Mutating a nanobody against a bacterial DUF1844 domain-containing protein

Target sequence: MEKHTTEPLDYPQVNFTNFVISLSTSALFQFGDFPEYEGGKAEKNLPAAKQTIDILDMLNEKTKGNLDQNEASLIQGVLYELKMRYVKEKV

Starting nanobody sequence: QVQLQESGGGLVQAGGSLRLSCAASGTTDIILLAGWYRQAPGKEREFVATISYLGSTGYADSVKGRFTISRDNAKNTVYLQMNSLKPEDTAVYYCAVFFLLLLSEKYWGQGTQVTVSS

Backbone model:
Amino acid sequence: MEKHTTEPLDYPQVNFTNFVISLSTSALFQFGDFPEYEGGKAEKNLPAAKQTIDILDMLNEKTKGNLDQNEASLIQGVLYELKMRYVKEKV
Amino acid sequence: QVQLQESGGGLVQAGGSLRLSCAASGTTDIILLAGWYRQAPGKEREFVATISYLGSTGYADSVKGRFTISRDNAKNTVYLQMNSLKPEDTAVYYCAVFFLLLLSEKYWGQGTQVTVSS
């Protein structure tokens, strides 16, 4: 029986893209879209989601001029979407 | 237009198996986070399983060891393998998805009926 291993390895490759993906996933759990881990209920934690967005903002700023086109488009797109979601949640 | 198409539901006897699919179309974006939910008549929708792009999975206690969530990123498709089915598993099963560059919106499928008879 497979659990979570449809990938060749149990651990993701270390690169900028996967790091941004990991933070994006954390934000979605913090917005309460899915239970963070088994057995729990989905629970909204907007302060934690804001912190995750601030981390991504800091990464975007610190990496200016040092990303390829795909990496830059990714982090900027993710930031836009998460900020839009955060605003939606605060209403 | 982004669409989720669920399939694989049906009628099956207790102890049997079904495999649900949730295929995304109308986008080249990746599925960042996906899950399956189910709703039996007169009950609240309940979480079944989740899978992230990077491979983390989670399951409701009621389905652990019987259900396996998986994904095929090349086909933009998420699967739920349901083994050792029980009448209690009878429900409409819904796929829910966040796409990486559409994180402000959660996408739902229309649902597929699973009926487990004794």

The site on this DUF1844 protein has a greasy helical surface (I21, L28, F29, L74, V78, L82), charged residues nearby (E81, R85, K88), and a loop bearing D33, F34 and P35. The nanobody, our binder, meets it with all three CDR loops and part of its framework. Numbering is sequential along each chain rather than by an antibody scheme.

All structures and binding effects here come from computer models, not measurements. Each step mutates the working design, the best so far, and is compared with it.

1. Q: Which direction does predicted affinity move with G35E+L103V? A: Sharply downward. Binder L103 lies against target L28, V78, E81 and L82, while binder G35 grazes target F34. The variant cannot be placed reliably. Valine may reach too little of the surface, or glutamate may crowd the target's ring.

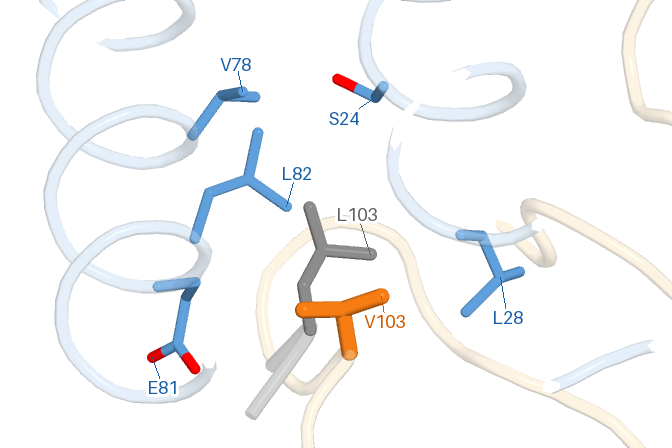
L103V near target L28, V78, E81 and L82, with the old side chain gray, the new one orange and target residues blue. These views use one predicted model apiece and draw its polar contacts as dashes; the text goes by what most predictions agree on, which may be fewer bonds.

2. Q: Is the L54K variant expected to keep, gain or lose binding? A: It is likely to keep it. In CDR2, leucine touches target P12, N18, I21 and S22, whereas lysine finds no lasting partner. Binder K64 also stops packing against target E38. These leucine contacts apparently contribute little, and the starting design stays.

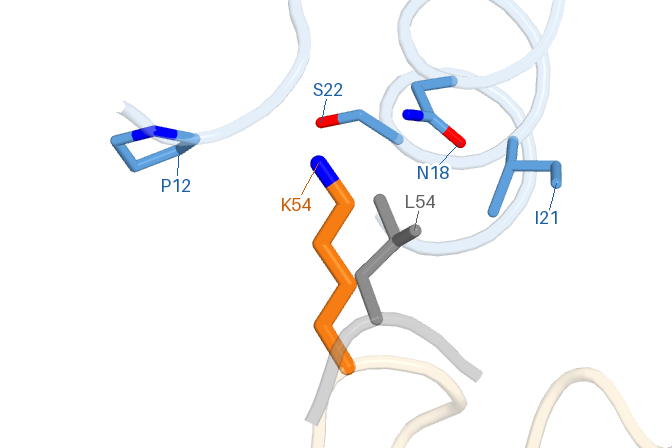
L54K near target P12, N18, I21 and S22.

3. Q: Would G55E+A96N bind better or worse than the working design? A: Worse, the model predicts. Binder G55 has no regular contact, and binder A96 only brushes target F34. The variant's position is uncertain, and such sparse original contacts do not explain the loss.

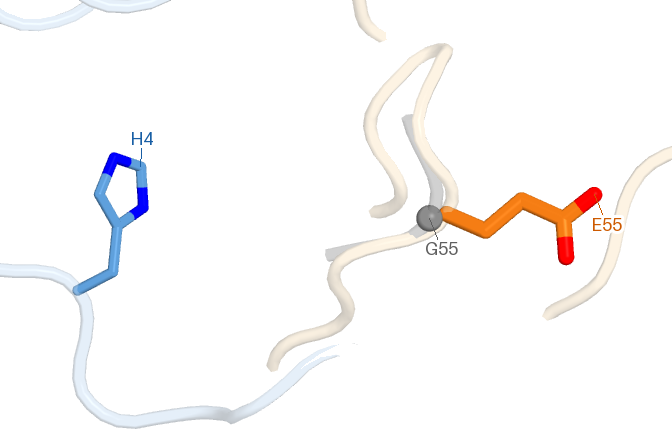
G55E with target H4.

4. Q: Is L103F expected to increase affinity? A: No, a decrease is expected. This CDR3 leucine fits among target L28, V78 and L82, and its backbone hydrogen-bonds to target E81. Phenylalanine yields no dependable structure. Both side chains are hydrophobic, so the rigid ring is probably the wrong size or shape.

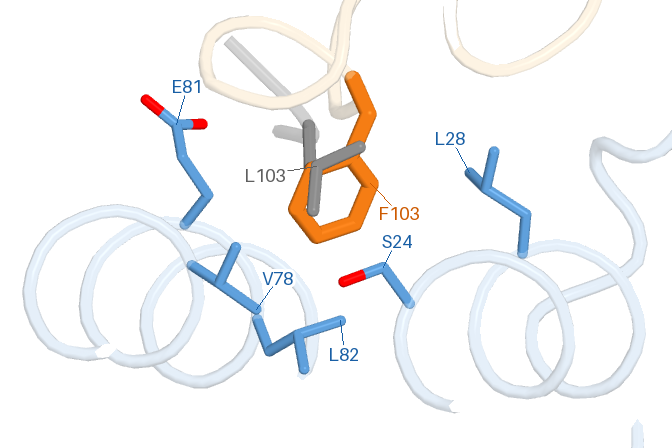
L103F near target L28, V78, E81 and L82.

5. Q: Is predicted binding worse or better with L32T+L102I? A: Worse. Binder L32, in CDR1, covers target I21, S24 and L28, while binder L102 hardly reaches target E81. The new contacts are uncertain. Threonine's hydroxyl may suit this largely greasy patch poorly, but the two mutations cannot be separated.

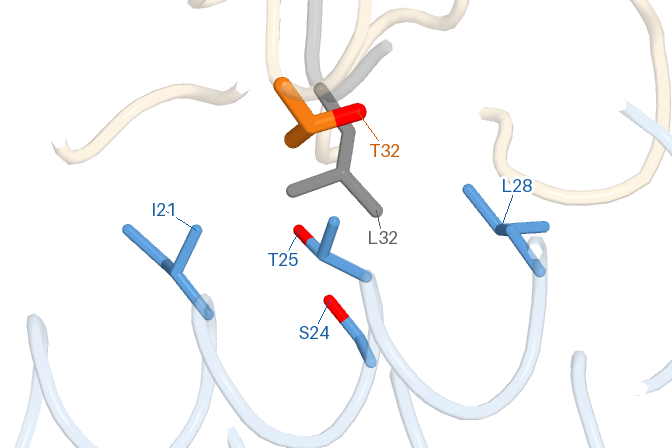
L32T near target I21, S24, T25 and L28.

6. Q: Assume L100Y+K106Y were introduced. Is binding predicted to drop? A: Yes, steeply. In CDR3, L100 rests on target I21, L74 and V78, while K106 lies against target F34 and hydrogen-bonds to the target's D33 backbone. The model finds no convincing arrangement with the tyrosines, either of which may be too bulky.

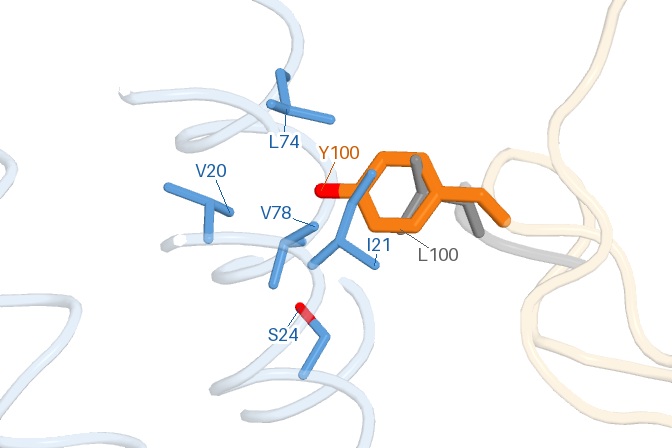
L100Y near target I21, L74 and V78.

7. Q: Which way does computed affinity move with S56G+L100R? A: It stays about put. Binder position 56 holds no contact before or after. Arginine keeps only target L74 of the leucine's three partners, and binder L101 leaves target G77. Arginine's long hydrocarbon stem may partly stand in for leucine. Neither mutation is kept.

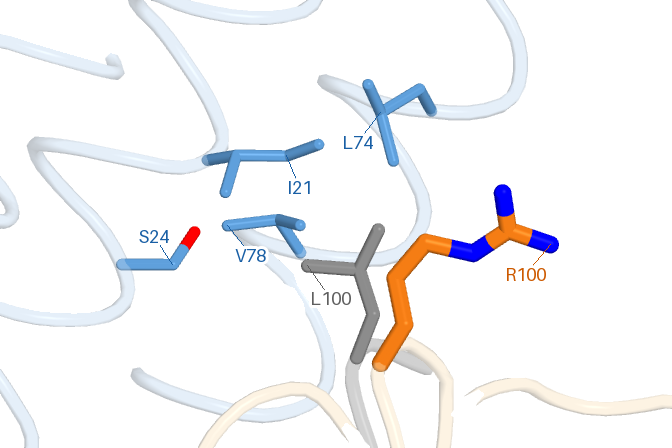
L100R near target I21, L74 and V78.

8. Q: Should we expect L54R+F98V to keep, gain or lose binding? A: It is likely to lose binding. Of its predecessor's four target partners, binder R54 retains just P12. In CDR3, F98 spans target L28, D33 and F34, but valine reaches only L28. Since lysine was tolerated at 54, shrinking residue 98 is the likelier cause, though unproven.

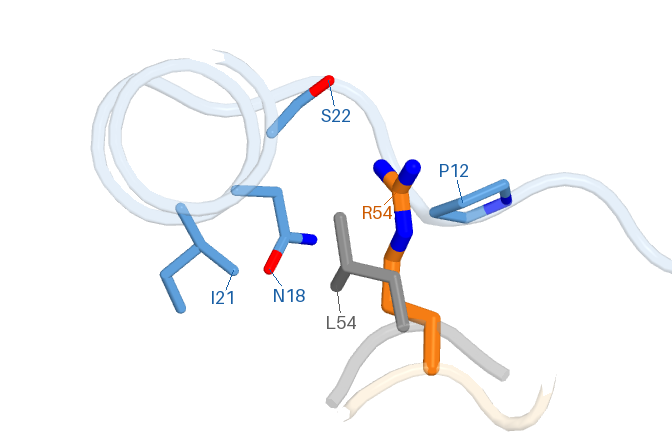
L54R near target P12, N18, I21 and S22.

9. Q: Would the I30L+L33F variant bind better or worse? A: The prediction is worse. In CDR1, I30 only skims target I21, whereas L33 nestles among target L28, F29 and F34. No reliable complex emerges. A further ring may overfill that aromatic corner, although I30L could contribute.

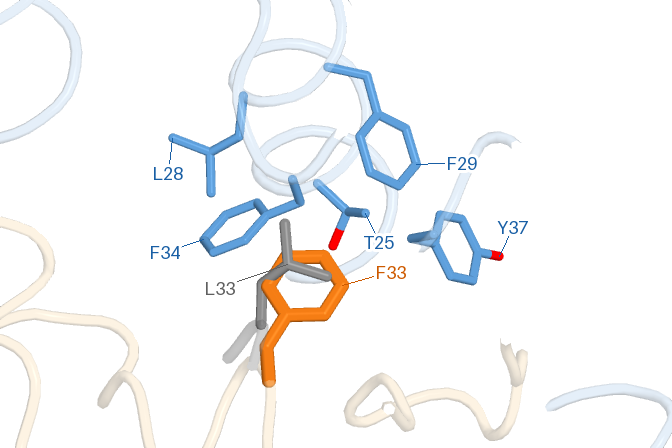
L33F near target T25, L28, F29 and F34.

10. Q: Is L32V+F98H expected to raise affinity? A: No, little change is expected. Binder V32 merely grazes target I21, T25 and L28, loosening the leucine's packing. Binder H98 keeps the phenylalanine's partners and adds a hydrogen bond to target D33, while binder L103 loses its backbone bond to target E81. Gains and losses may cancel, and the starting design remains.

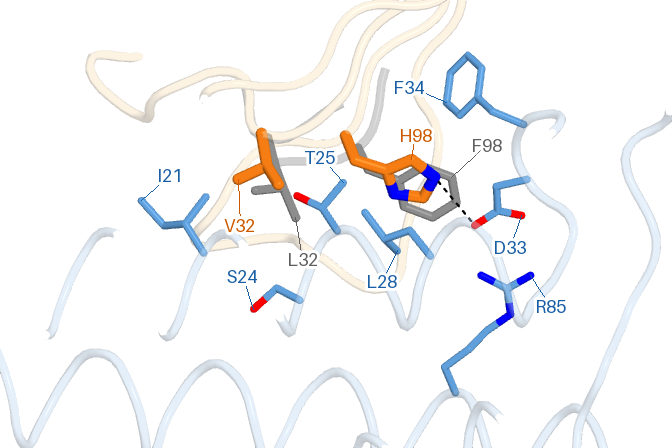
L32V+F98H near target I21, T25, L28, D33 and F34.

11. Q: Is modelled binding worse or better with L33A+K106D? A: Neither, it is about unchanged. Binder A33 gives up target L28 and F29 but keeps F34. Binder D106 loses the lysine's hold on target D33 and F34. New contacts elsewhere, including a backbone hydrogen bond from binder L103 to target R85, may compensate. The pair is not kept.

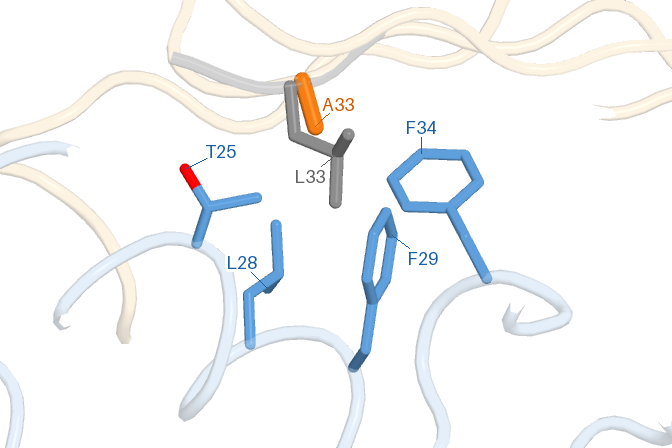
L33A near target T25, L28, F29 and F34.

12. Q: Suppose we introduce L32V+L54F. Is binding predicted to drop? A: No, it is predicted to rise. Binder V32 sits on target T25 and L28, and binder I30 settles against target I21, which L32 used to cover. Binder F54 keeps all four of the leucine's partners, perhaps covering them more fully with its broad ring. Neither mutation is tested alone, and both enter the working design.

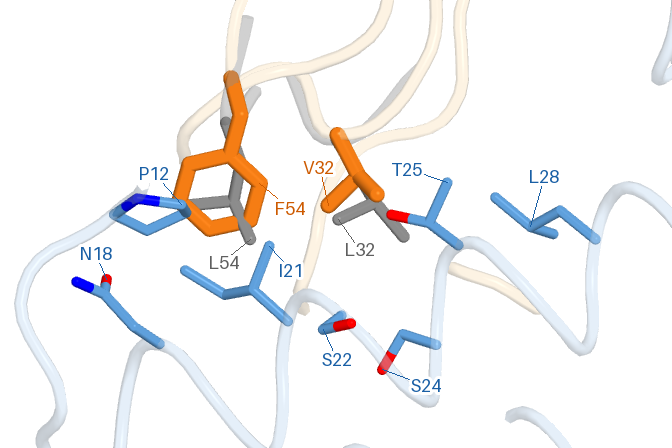
L32V+L54F near target P12, N18, I21, S22, T25 and L28.

13. Q: Which direction does predicted affinity take with F98H+L102R? A: Upward. Binder H98 gives up the phenylalanine's contact with target F34, but stays on target L28 and hydrogen-bonds to target D33. A polar ring plausibly suits this border between greasy and acidic residues. Binder R102, like the leucine, scarcely meets target E81, though its charge could help at a distance. Both mutations are carried forward.

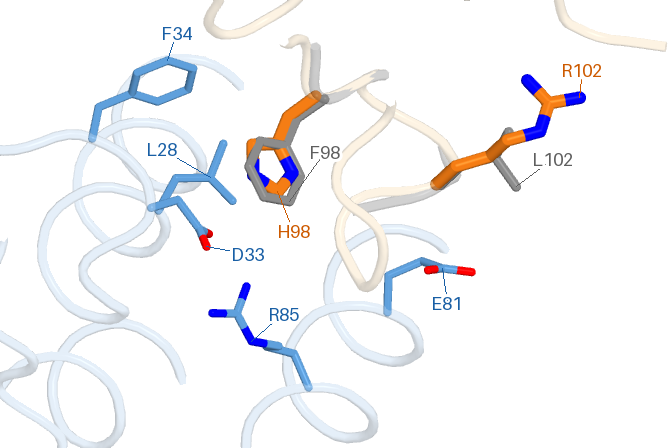
F98H+L102R near target L28, D33, F34 and E81.

14. Q: Is K106L expected to keep, gain or lose binding? A: It is likely to gain a great deal. Lysine's hydrogen bond to the target's D33 backbone disappears, and leucine packs against both target D33 and F34. Binder L100 lets go of target V78. A compact hydrophobic group probably covers the target's ring without the cost of partly burying a charge. K106L joins the working design.

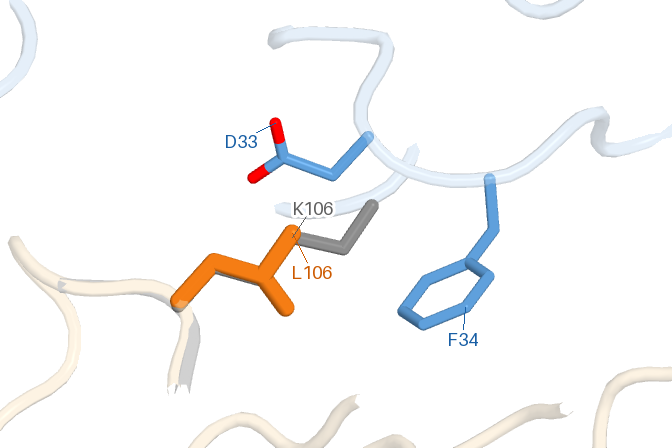
K106L near target D33 and F34.

15. Q: Would L100T+R102G bind better or worse than the working design? A: Far worse, by prediction. Binder T100 loses the leucine's contacts with target I21 and L74, while position 102 remains marginal. The backbones of binder L103 and S104 both lose their hydrogen bonds to target E81. Threonine may be too short, and glycine may loosen CDR3.

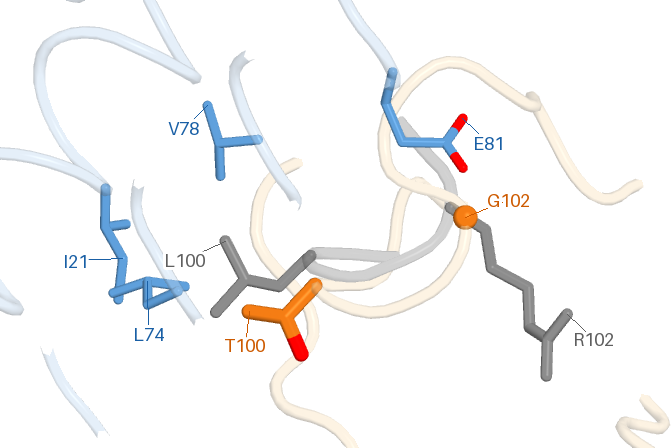
L100T+R102G near target I21, L74, V78 and E81.

16. Q: Is A96W+S104R expected to increase affinity? A: No, a large decrease is expected. Binder W96 touches target F34, as alanine does in the working design. Binder S104 hydrogen-bonds to target E81 through both backbone and side chain, and arginine trades these bonds for a salt bridge. Binder T50 and L106 lose contacts with the target loop. Tryptophan crowding, the lost bonds, or both could be responsible.

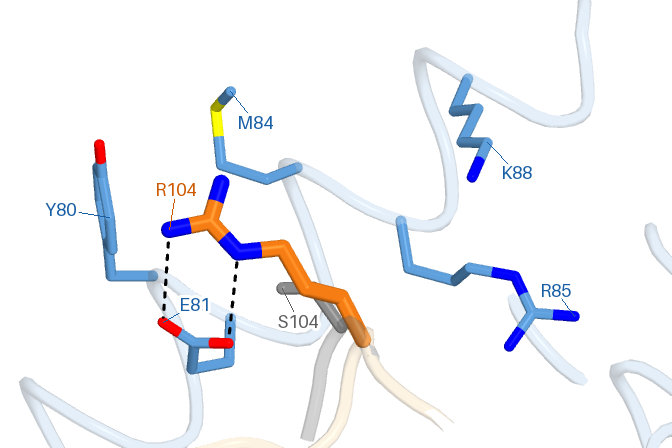
S104R near target E81, M84 and R85.

17. Q: Is predicted binding worse or better with L33I+G35S? A: Much worse. Binder I33 swaps target F29 for T25, and binder S35 loses glycine's faint touch on target F34. Binder F47 leaves target F34, and binder L106 leaves target D33. Alanine at 33 lost F29 without evident penalty, so isoleucine's branching or the added side chain at 35 may instead disturb the fit.

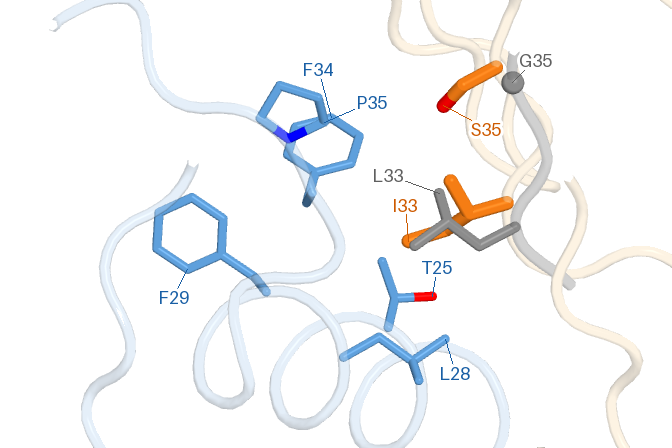
L33I+G35S near target T25, L28, F29 and F34.

18. Q: Assume L103I were introduced. Is binding predicted to drop? A: No, it is predicted to stay level. Isoleucine keeps the leucine's contacts with target L28, V78 and L82. Backbone hydrogen bonds from binder 103 and 104 to target E81 vanish, but binder S104 gains one to target R85. An aliphatic side chain of equal size seems sufficient. Leucine stays.

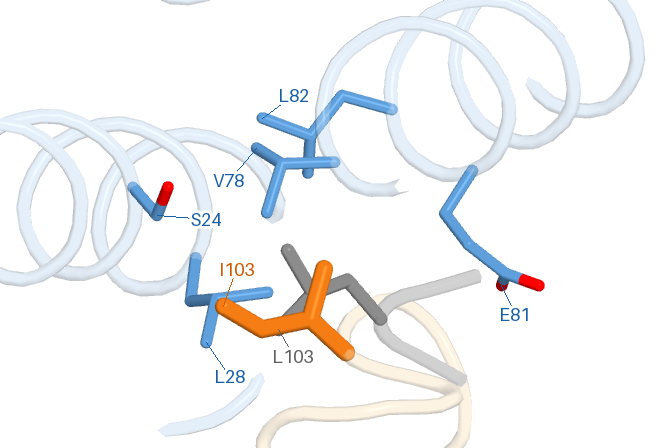
L103I near target L28, V78, E81 and L82.

19. Q: Which way does computed affinity move with S104V+L106Y? A: Far downward. Binder V104 keeps the backbone bond to target E81 but lacks serine's hydroxyl for the second bond. Binder Y106 retains the leucine's contacts and adds a hydrogen bond to the target's D33 backbone. The missing hydroxyl or the larger ring may outweigh that addition. Neither is kept.

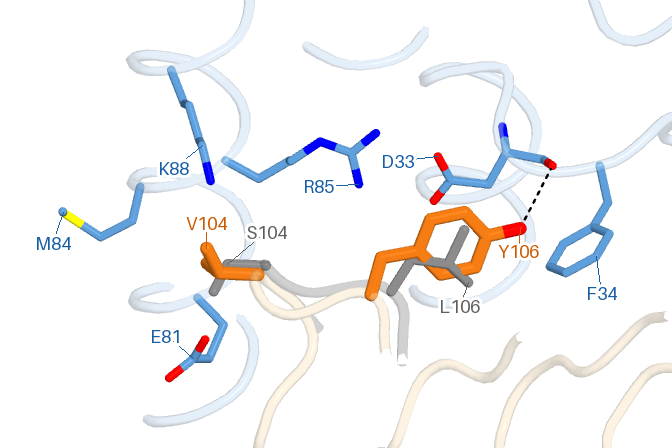
S104V+L106Y near target D33, F34, E81 and R85.

The best design comes from step 14 and carries L32V+L54F+F98H+L102R+K106L. Its modelled interface is confident, and it is predicted to bind far better than the start.

Final sequence: QVQLQESGGGLVQAGGSLRLSCAASGTTDIIVLAGWYRQAPGKEREFVATISYFGSTGYADSVKGRFTISRDNAKNTVYLQMNSLKPEDTAVYYCAVHFLLRLSELYWGQGTQVTVSS

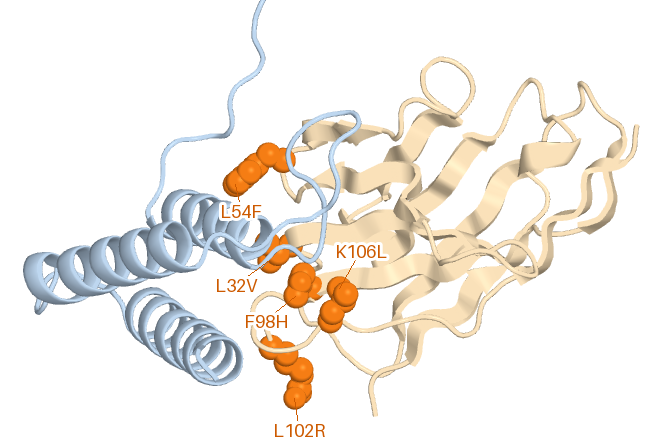
The whole final complex, with the target pale blue, the binder pale orange and side chains that differ from the start as orange spheres.

What does this target want from a binder? The predictions favor close, mostly hydrophobic packing around target F34, supplied by binder L33, Y37, F47, T50, A96 and L106. Leucine in place of lysine at 106 is the clearest single gain. On the target's helices, they favor leucine or isoleucine at binder 103 and a long side chain such as leucine at 100, with V32 and F54 supported as a pair.

Among polar contacts, the favored design has binder Y37 and H98 hydrogen-bonding to target D33, and binder S104 to target E81. The support for H98 is shared with R102. Salt bridges join binder K64 to target E38 and binder E105 to target K88.

The predictions argue against phenylalanine at binder 103. More tentatively, since these come from paired mutations, they discourage enlarging binder G35 or A96, replacing S104, shrinking 98 or 100, using phenylalanine or isoleucine at 33, and placing tyrosine at 100 or 106.